Substitutions in an antibody Fv against a Pseudomonas phage tail assembly chaperone-like protein

The starting design was an antibody Fv modelled against a phage tail assembly chaperone-like domain-containing protein from Pseudomonas. All structures and effects on binding here were computed, and none was measured.

Target sequence: MNDVSIDVFPSLIPSKEGLELLEWSSIRVRRDQLLRETDHTQVQDCPLSDVQRTQAAAYRKLLRDVPQDVGDPFTVVWPEMPAFLQYSK

Starting design: VH: QVQLVQSGAEVKKPGSSVKVSCKASGYSLSEEYIHWVRQAPGQGLEWIGWILPFFGQTEYNEKFKGKATITADESTNTAYMELSSLRSEDTAVYYCARTEKGRRIAYWGQGTLVTVSS VL: DIQMTQSPSTLSASVGDRVTITCRSSQSLLSYYGNNYLEWYQQKPGKAPKLLIYKASNLQSGVPARFSGSGSGTEFTLTISSLQPDDFATYYCFQYYSLPYTFGQGTKVEVK

The predicted pose of the binder on its target:
Amino acid sequence: MNDVSIDVFPSLIPSKEGLELLEWSSIRVRRDQLLRETDHTQVQDCPLSDVQRTQAAAYRKLLRDVPQDVGDPFTVVWPEMPAFLQYSK
Amino acid sequence: QVQLVQSGAEVKKPGSSVKVSCKASGYSLSEEYIHWVRQAPGQGLEWIGWILPFFGQTEYNEKFKGKATITADESTNTAYMELSSLRSEDTAVYYCARTEKGRRIAYWGQGTLVTVSS
Amino acid sequence: DIQMTQSPSTLSASVGDRVTITCRSSQSLLSYYGNNYLEWYQQKPGKAPKLLIYKASNLQSGVPARFSGSGSGTEFTLTISSLQPDDFATYYCFQYYSLPYTFGQGTKVEVK
């Protein structure tokens, strides 16, 4: 029984676990967006060199692994999108 | 079998620089992290930083920013770490190490002793 | 920065002994998804570290089954069920939960 439970709404001061859940949700949204932005590299007639195809696949693998490979959601270092994907659109 | 082979021991004067190489064999460096770790004589292990070689992307322990520069050349399957403005306290064994699935650091080079003395 | 503190700093033991090494972190290494981002390494003089345990309790391929890891959150244990001559070495815990990654100061296991 906290003596401040009535004076402080739970939604105003989220728990550490609640903040982590929100951050993980944001991470998954960003991961999915970056995967969607690079889906075109996975079609067979995308005009990429063999090196570019390998880079795109490696980038996407790193993205898929972020939620399972990262411990602290507040210090995630996202893999940088290869330059050719940033400018090919 | 994955192997990391580092360049040989170096003896350097204060104020100079050194570049340690770390060549991978048995697989490409493409999607795994290469970490650099140091161990001063009689001391424990310290994490310096990592590189994603295929992307050139790095992260550093703040303690080593300005001291260490990590690079890679994916065409030769080699990572590098350069130490600048060497001082006697930079005397240590420097290791490169590679991750495998789940970012666990599973493969280590043999270490490179860098000795800084006047 | 997450501080990693090992105990004891030095441990004298005989072949056949059960050896326990403790590692404490200044912050929880337990992720929302239930993984502990802690590894255990063995290092012999003049050699590179060797990975023994990853994610606190998983035995690395090729590591003898007498090694085990346990614990969660801020307190972790490496256990050698029956010490062998090959096990006299220094042991390090390592956290990769949050940057910068940090090692414990090490525990030397030496002949009694």

Numbering is sequential along each chain, not an antibody scheme. Heavy-chain CDR-H2 lay across the target helix bearing Q55, A58, Y59 and L62 and reached the target loop from V77 to P82. Light-chain CDR-L1 and CDR-L3 covered target L21, W24 and the stretch from Q68 to D72, while heavy-chain R103 formed a salt bridge with target D69. Each variant was built on the parent sequence, meaning the best design up to that point, and compared with it.

1. Heavy-chain W50->Y + R103->L was far inferior by the score. In CDR-H2, W50 had rested against target V77, which the smaller tyrosine only grazed. In CDR-H3, leucine still touched target D69 but could not form a salt bridge. Both thinner hydrophobic packing and a nonpolar group beside an acid are plausible costs, and their shares could not be separated.

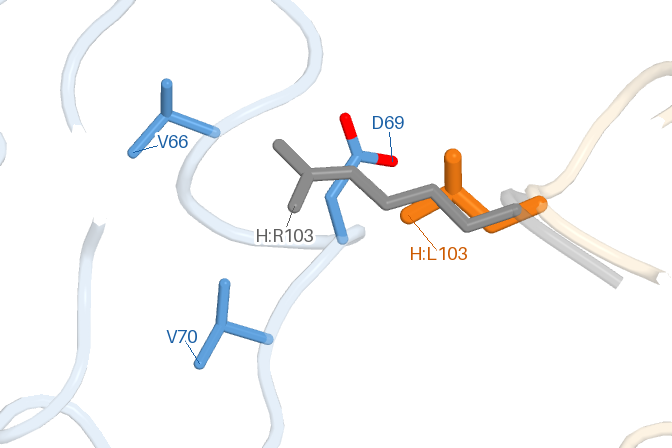
Heavy-chain R103->L beside target V66, D69 and V70, with the old side chain gray, the new one orange and target residues blue. The close-ups each come from a single predicted structure, whose polar contacts are dashed; a bond that most other predictions lack is treated as absent in the text.

2. With light-chain Y33->W + Y97->G, predicted affinity decreased sharply. Y33 in CDR-L1 had leaned on target W24, while Y97 in CDR-L3 had covered target G71 and D72 and made a backbone-to-backbone hydrogen bond with D72. The variant could not be placed reliably, so crowding by tryptophan and added flexibility from glycine remain guesses.

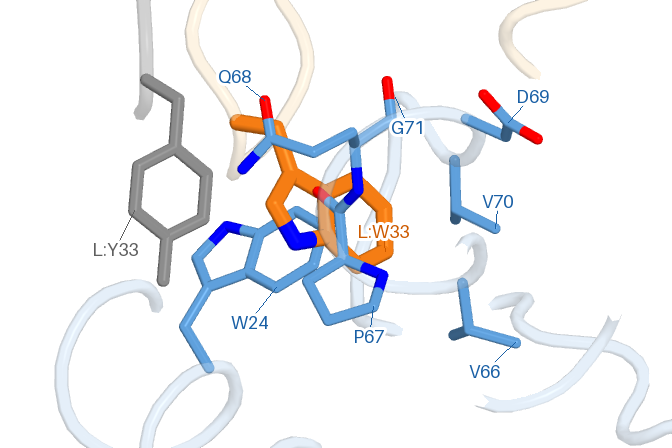
Light-chain Y33->W near target W24 and V66 to G71, with the variant laid onto the parent's pose.

3. Light-chain Y97->K on its own was far inferior by the score. Lysine still reached target G71 and D72, but the backbone hydrogen bond disappeared, and no salt bridge with D72 took its place. The flat ring may have seated CDR-L3 against the target loop in a way that a flexible chain could not.

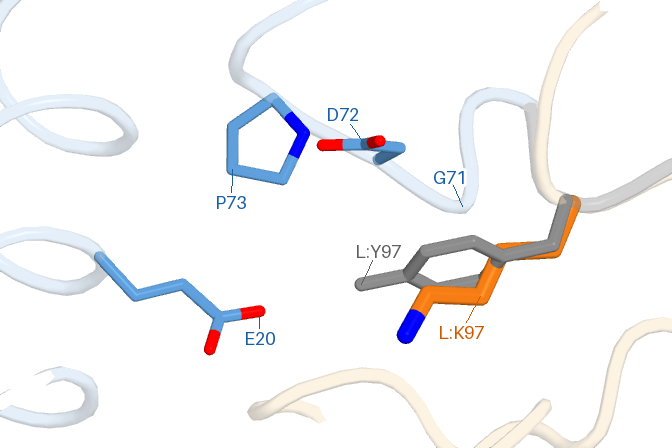
Light-chain Y97->K with target E20, G71, D72 and P73.

4. Light-chain S31->Q increased predicted affinity and entered the parent sequence. This CDR-L1 serine had contacted only target G71. Glutamine kept that contact, reached target W24 and hydrogen-bonded to the backbone of target P67 and V70, while light-chain Y37 gave up its own bond to V70. A longer side chain ending in an amide probably suited this exposed backbone.

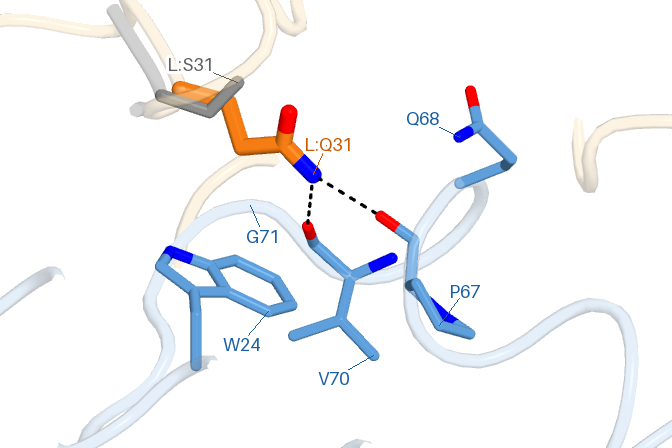
Light-chain S31->Q among target W24, P67, Q68, V70 and G71.

5. Heavy-chain L52->V + light-chain Y32->V was inferior by the score. Shortening L52 in CDR-H2 left it almost out of reach of target L62. In CDR-L1, valine kept target L21 but exchanged W24 for E17, and light-chain Q31 lost its bond to the target V70 backbone. New contacts, including a salt bridge from heavy-chain R103 to target D65, apparently did not offset the poorer hydrophobic fit. Either substitution could have been responsible.

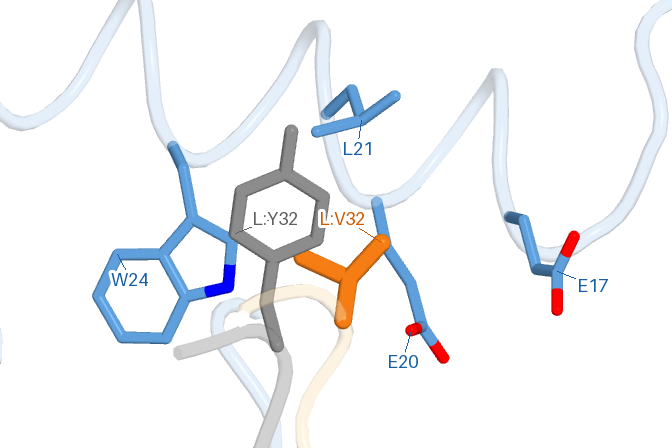
Light-chain Y32->V facing target E17, E20, L21 and W24.

6. Predicted affinity decreased steeply with heavy-chain Y33->V. This CDR-H1 tyrosine had only brushed target L62, and valine made no consistent contact, so direct packing hardly explains the loss. Hydrogen bonds also vanished between heavy-chain F54 and target Q55, and between light-chain S98 and target D72. The ring may have been supporting the neighbouring binder loops.

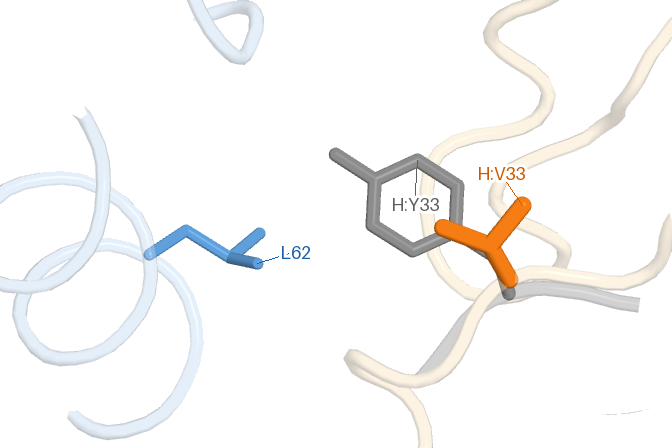
Heavy-chain Y33->V near target L62.

7. Heavy-chain F54->N + light-chain Y97->Q was far inferior by the score. F54 in CDR-H2 had lain against target V51, T54 and Q55, and Y97 against target G71 and D72. No dependable model of the complex emerged after both rings became amides. Since replacing Y97 alone had already been costly, this said little about F54 itself.

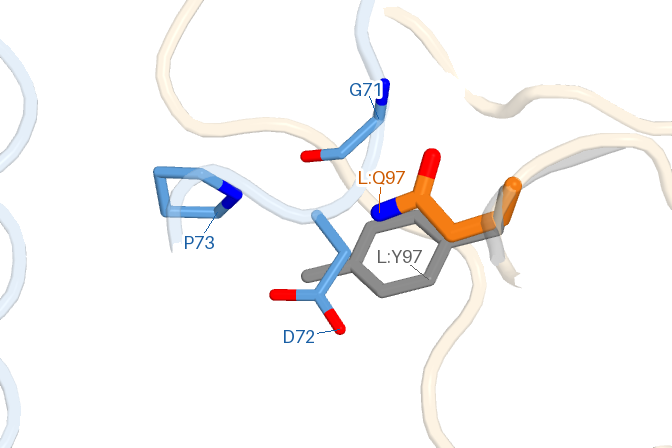
Light-chain Y97->Q by target G71, D72 and P73, with the variant laid onto the parent's pose.

8. Heavy-chain G102->Y left predicted affinity essentially unchanged and was not kept. The CDR-H3 glycine had made marginal contact with target D69, and tyrosine only skimmed target Q68 and D69. There seemed to be room for a ring, but little for it to grip.

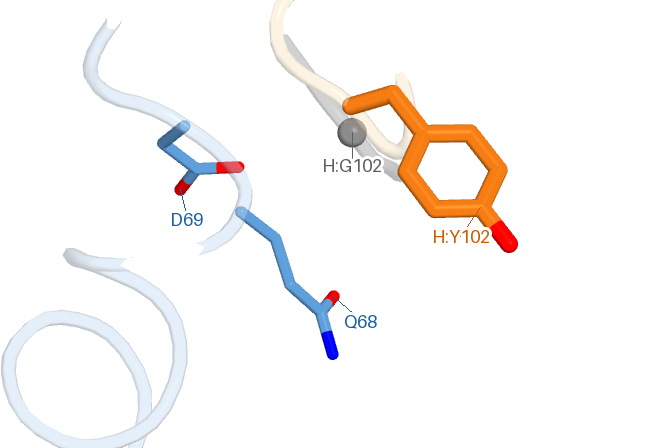
Heavy-chain G102->Y beside target Q68 and D69.

9. For heavy-chain E31->Q + light-chain Y37->L, predicted affinity decreased. In CDR-H1, glutamine retained target A58 but lost K61. In CDR-L1, leucine retained target D69 and V70 but lost G71 and the hydrogen bond to the Q68 backbone. Neighbouring light-chain residues picked up bonds to Q68, yet light-chain Q31 stopped packing against target W24 and G71. Leucine may have covered the loop less well than a ring, although the substitutions were not separated.

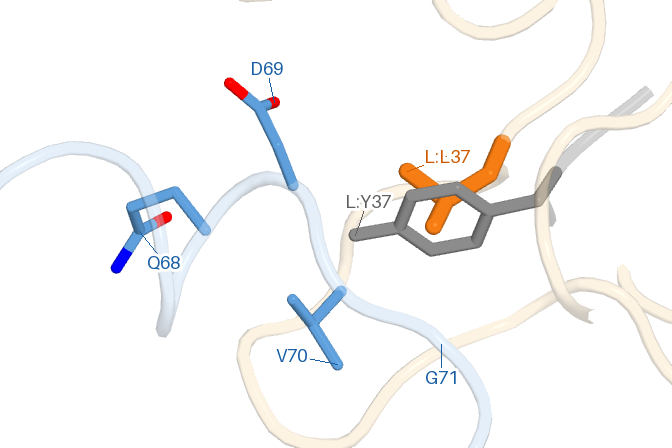
Light-chain Y37->L against target Q68, D69, V70 and G71.

10. Heavy-chain Q57->L caused a large decrease in predicted affinity. This CDR-H2 glutamine had hydrogen-bonded to the backbone of target W78 and E80 while contacting P79 and E80. The variant yielded no trustworthy placement. Leucine is similar in size but has no polar tip, which suggests that the hydrogen bonds were what mattered.

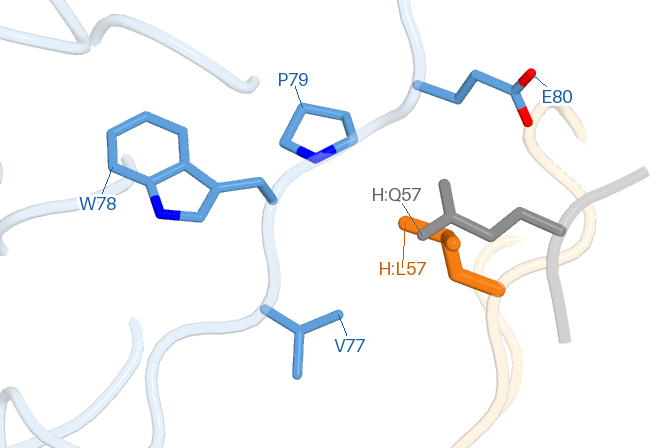
Heavy-chain Q57->L along target V77, W78, P79 and E80.

11. Heavy-chain R103->K + light-chain Y37->F was superior by the score, and both substitutions were carried forward. Lysine stayed against target D69 without the salt bridge. Phenylalanine lost the hydrogen bond to the target Q68 backbone but, unlike leucine earlier, still covered D69, V70 and G71. Light-chain S98 also lost its bond to target D72. The ring at position 37 thus seemed more useful than its hydroxyl, although the contacts do not explain the gain.

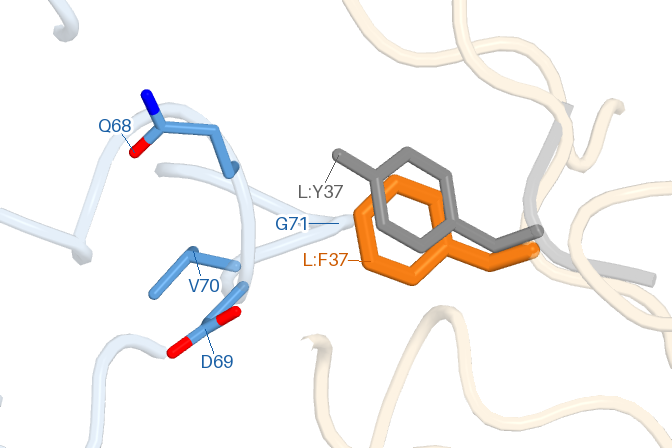
Light-chain Y37->F against target Q68, D69, V70 and G71.

12. Light-chain Y32->W + Y97->N proved far inferior by the score. Y32 had packed against target L21 and W24, and Y97 against target G71 and D72, but the variant's position was too uncertain to assign new contacts. The result matched every other replacement of Y97, leaving the effect of tryptophan unknown.

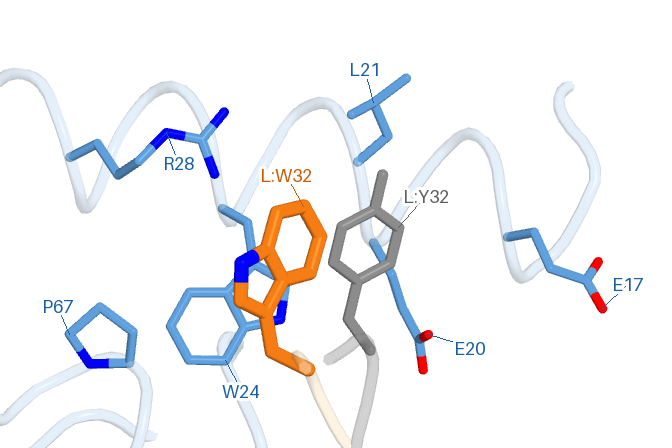
Light-chain Y32->W near target E17, E20, L21 and W24, with the variant laid onto the parent's pose.

13. With heavy-chain F55->V, predicted affinity increased, and valine joined the parent sequence. In CDR-H2, F55 had spanned target Q55, A58, Y59, L62 and P82, whereas valine contacted only E80 and P82. Heavy-chain F54 took over target Y59 and L62, giving up T54 and its backbone hydrogen bond to Q55. The smaller residue apparently let its aromatic neighbour settle into the hydrophobic patch.

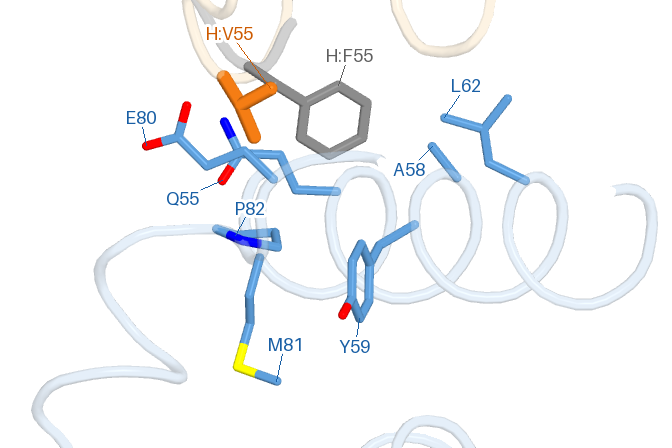
Heavy-chain F55->V with target Q55, A58, Y59, L62, E80 and P82.

14. The reversion heavy-chain K103->R was about level by the score, so lysine stayed. Both residues lay against target D69, and arginine did not regain its salt bridge. This hints that the gain in variant 11 came from light-chain Y37->F, though the background had since changed.

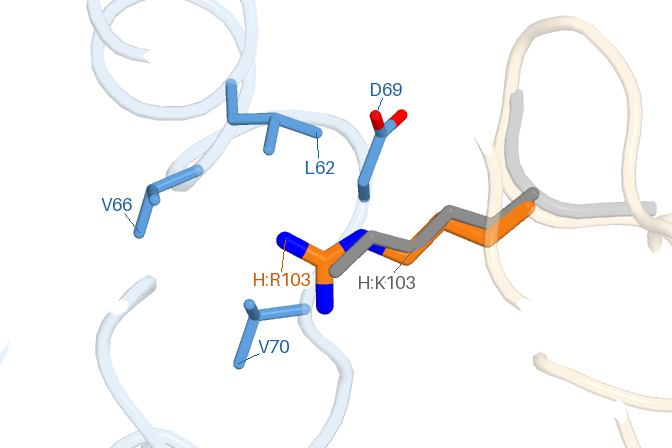
Heavy-chain K103->R near target L62, V66, D69 and V70.

15. Heavy-chain E31->I made no real difference to predicted affinity and was not adopted. Isoleucine kept the glutamate's contacts with target A58 and K61 and added L62. The negative charge appeared dispensable, or the extra hydrophobic contact made up for its loss.

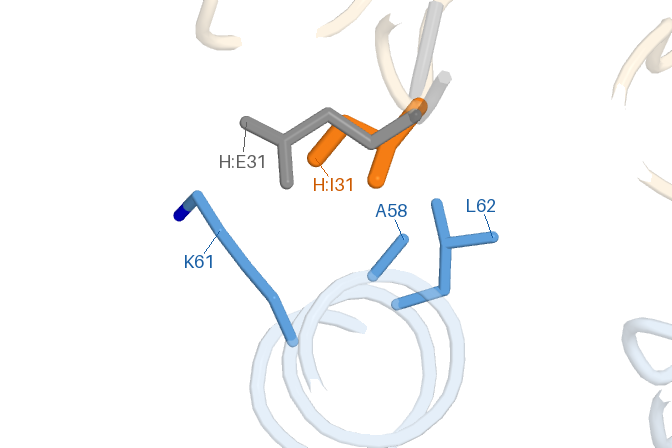
Heavy-chain E31->I beside target A58, K61 and L62.

The best design was variant 13, carrying heavy-chain F55->V + R103->K and light-chain S31->Q + Y37->F. It was far superior to the start by the score, and its interface was predicted with confidence.

Final design: VH: QVQLVQSGAEVKKPGSSVKVSCKASGYSLSEEYIHWVRQAPGQGLEWIGWILPFVGQTEYNEKFKGKATITADESTNTAYMELSSLRSEDTAVYYCARTEKGKRIAYWGQGTLVTVSS VL: DIQMTQSPSTLSASVGDRVTITCRSSQSLLQYYGNNFLEWYQQKPGKAPKLLIYKASNLQSGVPARFSGSGSGTEFTLTISSLQPDDFATYYCFQYYSLPYTFGQGTKVEVK

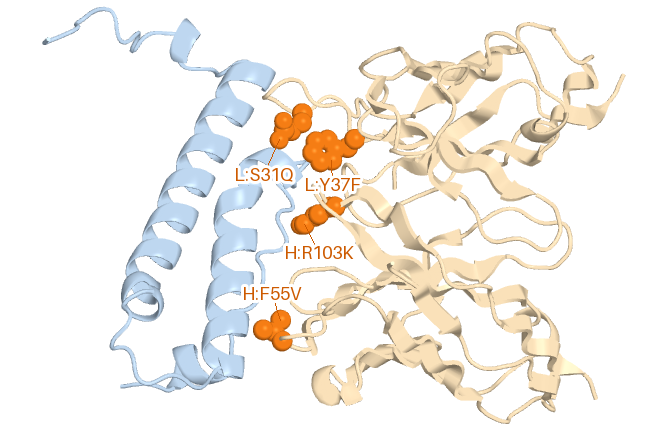
The final complex, with the target pale blue, the binder pale orange and side chains that differ from the start as orange spheres.

The predictions favored glutamines where the target exposed its backbone: light-chain Q31 at target P67 and V70, and heavy-chain Q57 at target W78 and E80. They favored aromatic rings over the target D69 to D72 stretch, from light-chain F37 and Y97. On the hydrophobic patch around target Y59 and L62, they preferred heavy-chain F54 with a small neighbour, V55. Beside target D69, lysine and arginine served equally at heavy-chain 103.

The best model also kept heavy-chain W50 on target V77, heavy-chain L52 on target L62, and light-chain Y32 and Y33 on target W24, though these positions were changed only in pairs. The clearest things to avoid were replacing light-chain Y97, making heavy-chain Q57 nonpolar, and shrinking heavy-chain Y33 despite its minimal contact. A ring at heavy-chain 102 or a hydrophobic residue at heavy-chain 31 brought no predicted benefit.